Client: What is the target, and where is its site?

Consultant: It is ribose-5-phosphate isomerase from an unclassified Parcubacteria group organism, possibly one domain of it. The site is a helix bearing leucines and charged residues, flanked by loops.

Client: The target sequence is MMLFIGADHRGLLLKEEIKQFLTRKHVAFEDCGAHSLDLQDDFTDYAVAVARKVSESPADHRGIVMCGSGVGVDIVANRFPEVRCALSWEVAIVKQSREHEDINMVAIPAEHIAGSEAIAVVEAFLHTPFSKKEKYIRRIGEINELSQSK

The starting minibinder, which receives every replacement, is GEEEEEEEEEEIEEIRGYSVRQLRLALKRAEKLMKQYANTNPELYKAIQQMYRYYKIVYRYHRRRSRRRRRRRRR

Here is the predicted structure of the unmutated complex.
């Protein structure tokens, strides 16, 4: 598994807090930015960078994206056919999204979540397996067909 | 320069709409990260310190506004 993480200026502090946690747990990751404070940056740039990396190997790569509300990065991520992104601030929803929708990206609302809550969401995202039940595989296939239709 | 001052003013204006809870979360996060990066990543430390300053300015504004409202109501 390879993990990619990105945030605009509104998610920058949370991204750095998550990076500190990942480092303490010896979890490897690639930081797709922002790497410095740019008050004029656009969340789209970072969500695209992470989503592209996840799309290279959607079964093996994972992405974490952040902006103020998480909505913008979630929208951008889900424009990528290989990406299934959940916007979440609750562990139970992230676990279910992993188990049922096989999400490979999570969007976190940096302005609305405490650091401990964000870390719990990240832990659930990284450690909860996809259930691989036939009905969920079928439903994911239906989603993939919509994205591939012209 | 003038562009940097305009960007700062725009950021402060945007976060002026944050709730007190959002500002407390941001300040607490920034304080923790400044301790972690002070000697290990000077560039990130400066960026976090700059964001801390913006949140602090707006937090103080909300506190002064709240005090004025309580005084008017208690009169």
């Amino acid at each position: 598994m390879m993990l990619f993480i990105g945030a605009d200026h509104r998610g920058l502090l949370l991204k750095e807090e998550i990076k500190q946690f990942l480092t303490r747990k010896h979890v490897a990751f690639e930081d797709c930015g922002a790497h410095s404070l740019d008050l004029q940056d656009d969340f789209t740039d970072y969500a695209v960078a992470v989503a592209r990396k996840v799309s290279e190997s959607p079964a093996d790569h994972r992405g974490i994206v952040m902006c103020g509300s998480g909505v913008g990065v979630d929208i951008v991520a889900n424009r990528f056919p290989e990406v299934r992104c959940a916007l979440s601030w609750e562990v139970a929803i992230v676990k279910q999204s992993r188990e049922h929708e096989d999400i490979n990206m999570v969007a976190i609302p940096a302005e609305h979540i405490a650091g401990s809550e964000a870390i719990a969401v990240v832990e659930a995202f990284l450690h909860t397996p996809f259930s691989k039940k036939e009905k969920y595989i079928r439903r994911i296939g239906e989603i993939n067909e919509l994205s591939q239709s012209k | 320069g003038e562009e940097e001052e305009e960007e700062e003013e725009e950021e402060i204006e945007e976060i002026r709409g944050y709730s007190v809870r959002q500002l407390r979360l941001a300040l607490k996060r920034a304080e923790k990260l400044m301790k972690q990066y002070a000697n290990t990543n000077p560039e990130l430390y400066k960026a976090i310190q700059q964001m801390y300053r913006y949140y602090k300015i707006v937090y103080r504004y909300h506190r002064r506004r709240s005090r004025r409202r309580r005084r008017r109501r208690r009169r």

Consultant: All structures and outcomes here come from computation, not experiment.

Client: What about histidine in place of both Arg21 and Leu33?

Consultant: Predicted affinity decreases. Arg21 only grazes the target, but Leu33 rests against target Leu13, Glu16 and Glu17, where a polar ring may fit poorly. The variant has no reliable pose to check.

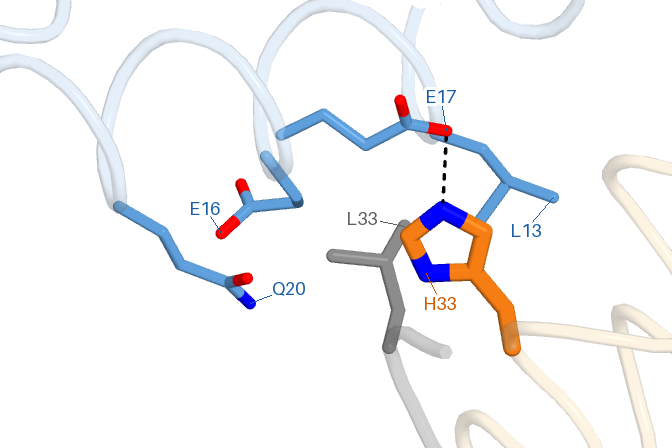
Histidine in place of Leu33 near target Leu13, Glu16, Glu17 and Gln20, with the old side chain gray, the new orange and target residues blue. Only one of the repeated predictions is pictured each time, with dashes for its possible hydrogen bonds; a bond that most other predictions lack is treated as absent in the text.

Client: Alanine in place of Glu7, and histidine in place of Ala30?

Consultant: This is far less likely to bind, by the model. Glu7 normally meets target Gln40, and Ala30 sits beside target Leu13, where histidine might crowd. The new pose is uncertain.

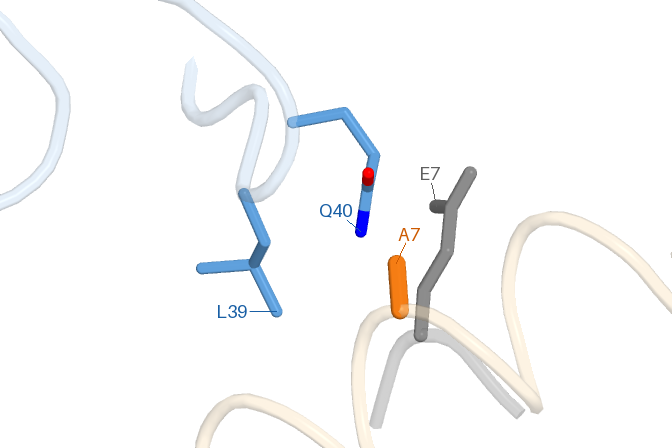
Alanine in place of Glu7, near target Leu39 and Gln40.

Client: Methionine in place of Leu25, and serine in place of Gln36?

Consultant: Predicted affinity increases, making this the working design. Flexible Met25 reaches target Ile113 as well as Ala114, and Ser36 hydrogen-bonds to target Gln20 where glutamine merely packed. Either could be responsible.

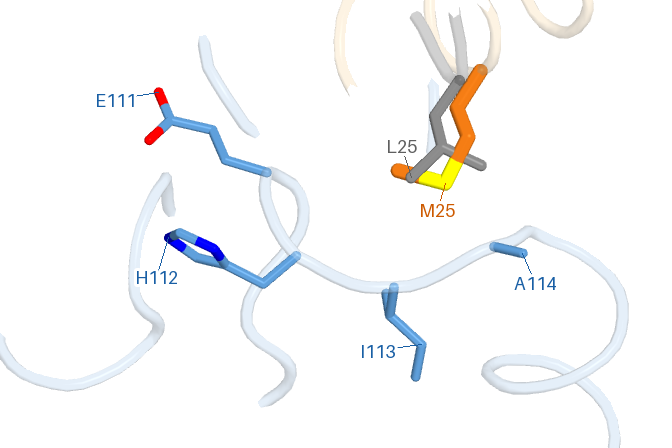
Methionine in place of Leu25, beside target Glu111 through Ala114.

Client: Leucine in place of Ala26, phenylalanine in place of Tyr37, and lysine in place of Leu44?

Consultant: The variant is more likely to bind, by the model, and all three carry forward. Leu26 reaches target Glu111. Phe37 gives up tyrosine's hydrogen bond to target Glu16, but Lys44 adds a salt bridge there. The gains apparently outweigh that loss and the like charge of nearby target Lys19.

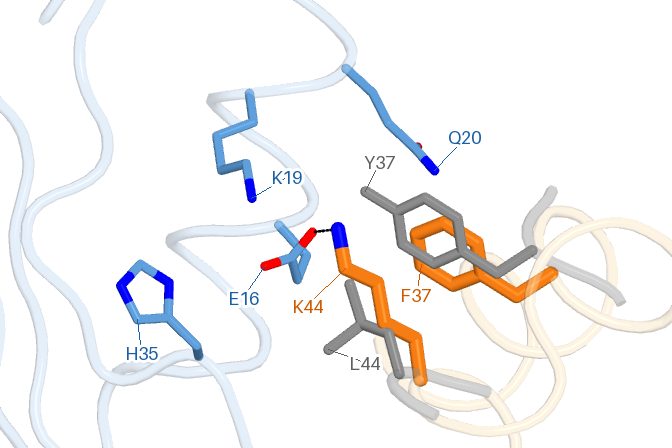
Lysine in place of Leu44 and phenylalanine in place of Tyr37, near target Glu16, Lys19, Gln20 and His35.

Client: Valine in place of Ile48, and arginine in place of Tyr54?

Consultant: Predicted affinity decreases sharply. Valine keeps the contact with target Leu13, but arginine largely loses tyrosine's packing against target Leu39. A charged side chain may be a poor partner for that leucine.

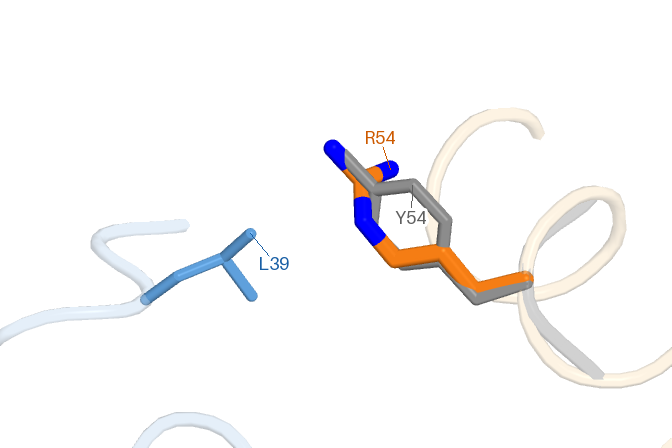
Arginine in place of Tyr54, near target Leu39.

Client: Arginine in place of Leu26, and leucine in place of Phe37?

Consultant: By the model, binding becomes much less likely. Leu26's partner is target Glu111, which might seem to invite arginine, and Phe37 only brushes the target. Without a dependable pose, the cause is unclear.

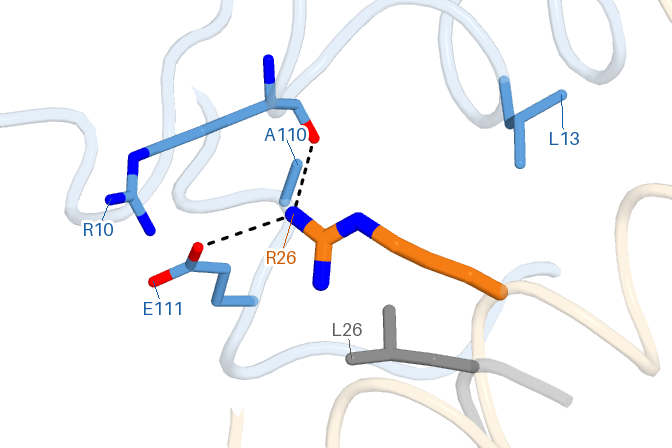
Arginine in place of Leu26, near target Arg10, Leu13, Ala110 and Glu111.

Client: Leucine in place of Met25, and histidine in place of Tyr55?

Consultant: There is a large decrease in predicted affinity. Methionine spans target Glu111 through Ala114, while leucine keeps only His112 and Ala114. His55 loses tyrosine's hydrogen bond to target Glu111, and binder Glu11 and Glu14 lose salt bridges to target Arg10.

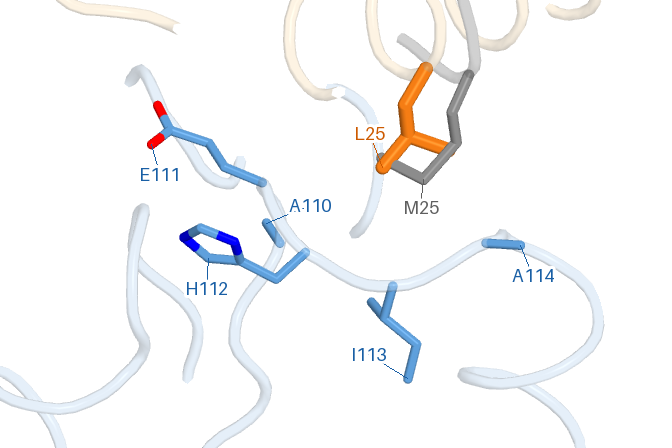
Leucine in place of Met25, beside target Ala110 through Ala114.

Client: Leucine in place of Ala47, and tyrosine in place of Met51?

Consultant: Predicted affinity increases, and this becomes the working design. Leu47 reaches target Leu12 and Ser36, beyond alanine's range. Tyr51 keeps methionine's contacts with target Leu13 and Leu37, adds His9 and Leu12, and hydrogen-bonds to the His9 backbone. Filling this largely hydrophobic patch seems to outweigh losing the salt bridges to target Arg10.

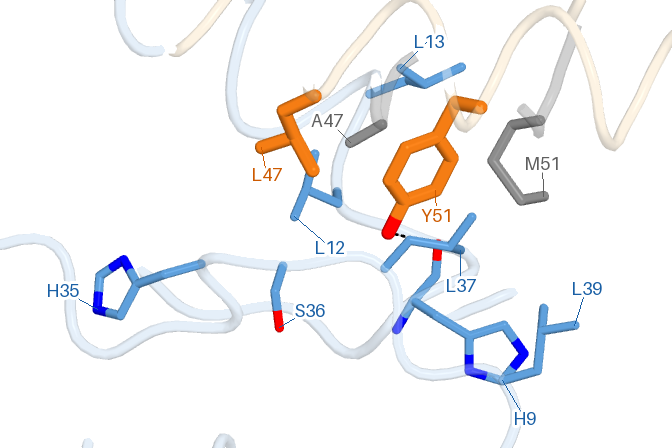
Tyrosine in place of Met51 and leucine in place of Ala47, among target His9, Leu12, Leu13, His35, Ser36, Leu37 and Leu39.

Client: Arginine in place of Glu9, leucine in place of Val20, and arginine in place of Tyr54?

Consultant: That is less likely to bind, by the model. Binder positions 9 and 20 have no stable target contact before or after, so suspicion falls on Arg54, which only skims target Leu37 and Leu39.

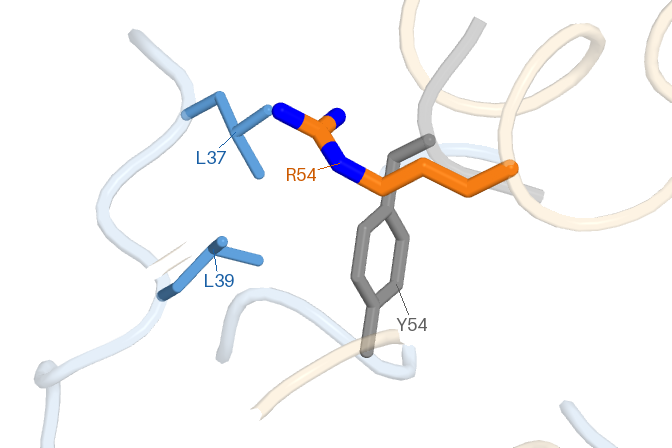
Arginine in place of Tyr54, near target Leu37 and Leu39.

Client: Methionine in place of Ile15, with arginine in place of Tyr54?

Consultant: Predicted affinity decreases, although the salt bridges to target Arg10 return. Neither residue at binder position 15 holds the target, so lost packing on target Leu39 is again a plausible cause.

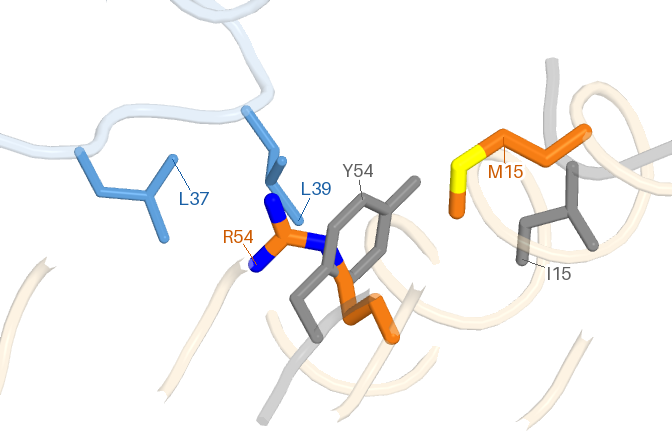
Arginine in place of Tyr54 and methionine in place of Ile15, with target Leu37 and Leu39.

Client: Aspartate in place of Glu10, serine in place of Ala30, and histidine in place of Tyr51?

Consultant: The model makes this far less likely to bind. Glu10 and Ala30 hardly contact the target, while smaller, more polar histidine probably cannot fill Tyr51's place among the target leucines. No convincing pose emerges to support that.

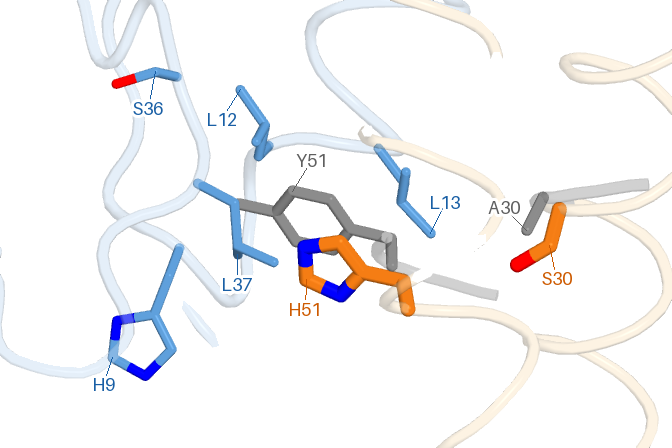
Histidine in place of Tyr51 and serine in place of Ala30, near target His9, Leu12, Leu13, Ser36 and Leu37.

Client: Isoleucine in place of Met25, and phenylalanine in place of both Leu33 and Tyr54?

Consultant: Predicted affinity decreases greatly. Ile25 trades target Glu111 for Ile113, and Phe54 loses target Leu39. Phe33 adds target Glu17 and Gln20 to leucine's contacts, but binder Ser36 loses its hydrogen bond to Gln20, perhaps through crowding.

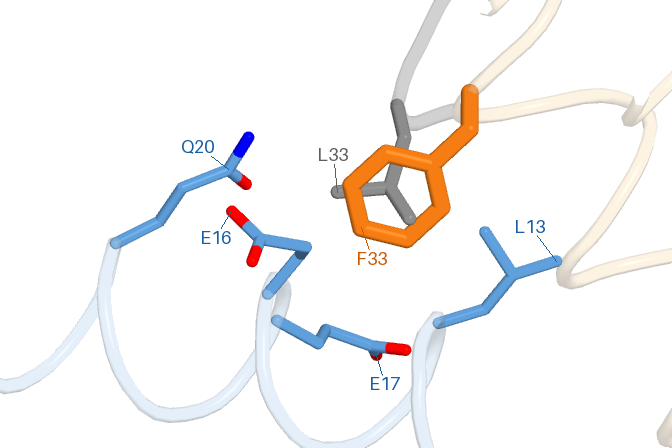
Phenylalanine in place of Leu33, near target Leu13, Glu16, Glu17 and Gln20.

Client: Arginine in place of Glu11, serine in place of Glu14, and alanine in place of Leu33?

Consultant: Binding is much less likely, by the model. The glutamates hydrogen-bond to target Gln40 and His9 near positive Arg10, which could repel arginine, and alanine may leave a gap over target Leu13. The pose is too uncertain to tell.

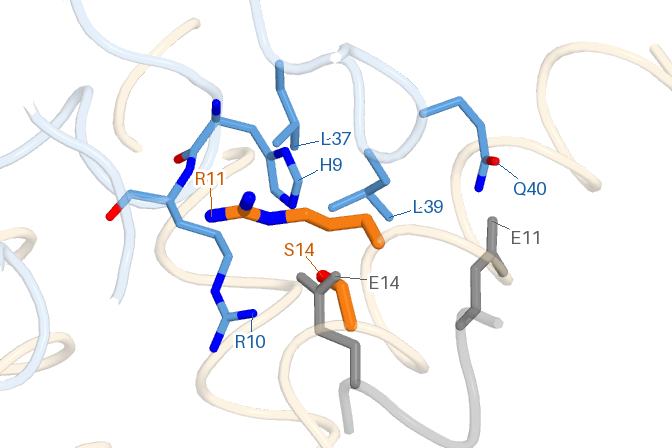
Arginine in place of Glu11 and serine in place of Glu14, laid onto the earlier design's pose near target His9, Arg10, Leu37, Leu39 and Gln40.

Client: Arginine in place of Tyr18, asparagine in place of Gln22, and leucine in place of Ile48?

Consultant: Predicted affinity decreases steeply. Tyr18 and Gln22 both hydrogen-bond to target Glu111, and Ile48 meets target Leu13. Altered reach and shape could disturb all three, though no trustworthy pose shows how.

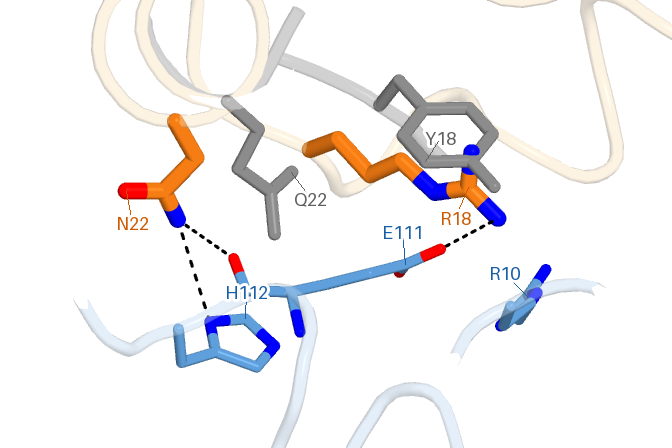
Arginine in place of Tyr18 and asparagine in place of Gln22, near target Arg10, Glu111 and His112.

Client: On this working design, valine in place of Ile48 and arginine in place of Tyr54?

Consultant: Predicted affinity decreases, less severely than with this pair earlier. Valine retains target Leu13, while Arg54 again makes only glancing contact and binder Tyr55 slips off Leu13.

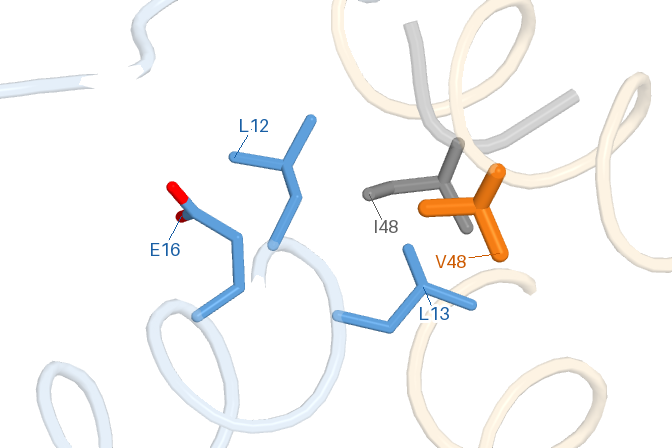
Valine in place of Ile48, near target Leu12, Leu13 and Glu16.

Client: Histidine in place of Tyr18, tyrosine in place of Leu26, and isoleucine in place of Leu33?

Consultant: By the model, this is far less likely to bind. Histidine may fall short of Tyr18's partner, target Glu111, while a bulky ring and different branching may fit badly beside target Leu13. The pose remains unresolved.

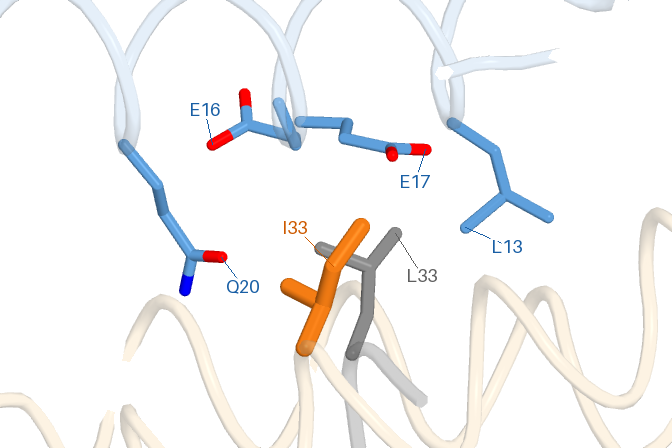
Isoleucine in place of Leu33, near target Leu13, Glu16, Glu17 and Gln20.

Client: Arginine in place of Met25, and phenylalanine in place of Tyr54?

Consultant: A large decrease in predicted affinity follows. Arg25 swaps packing on target Glu111 for a hydrogen bond to its backbone, without a salt bridge. Phe54 again loses target Leu39, suggesting that a ring alone is insufficient.

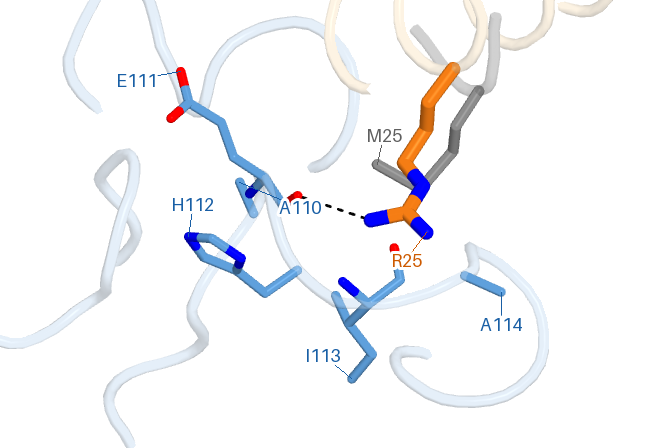
Arginine in place of Met25, beside target Ala110 through Ala114.

Client: Which design is best overall?

Consultant: The working design carrying Met25, Leu26, Ser36, Phe37, Lys44, Leu47 and Tyr51. Its modelled interface is confident, and it is far more likely to bind than the start, by the model. Its sequence is GEEEEEEEEEEIEEIRGYSVRQLRMLLKRAEKLMKSFANTNPEKYKLIQQYYRYYKIVYRYHRRRSRRRRRRRRR

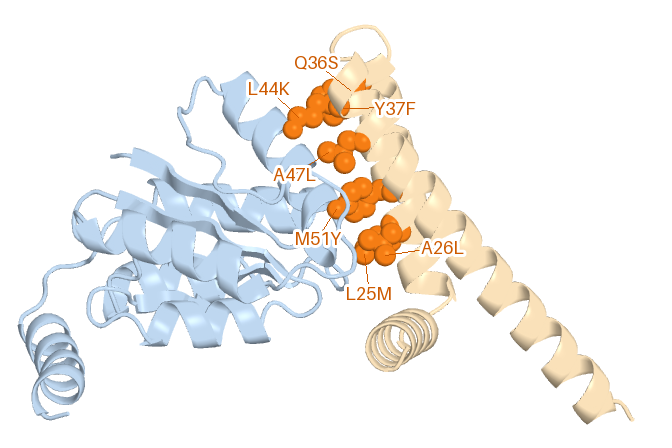
The final complex, with the target pale blue, the binder pale orange and side chains that differ from the start as orange spheres.

Client: What does this target want from a binder?

Consultant: The predictions favor hydrophobic cover for target Leu12, Leu13, Leu37 and Leu39, supplied by binder Leu33, Leu47, Ile48 and tyrosines 51, 54 and 55, with Tyr51 also making a backbone hydrogen bond. Positive side chains suit the acidic edge: binder Lys44 pairs with target Glu16, and binder Arg29 and Lys32 with Glu17, although those two are never varied.

Around target Glu111, the predictions favor hydrogen bonds from binder Tyr18 and Gln22 and flexible packing from Met25. Binder Glu11, Glu14 and Ser36 supply polar partners for target Gln40, His9 and Gln20, whereas salt bridges to target Arg10 appear dispensable.

They disfavor arginine or phenylalanine at binder position 54, histidine for the contacting tyrosines, and the substitutes tried for Met25 and Leu33. Since replacements always come in groups, each individual preference remains an inference.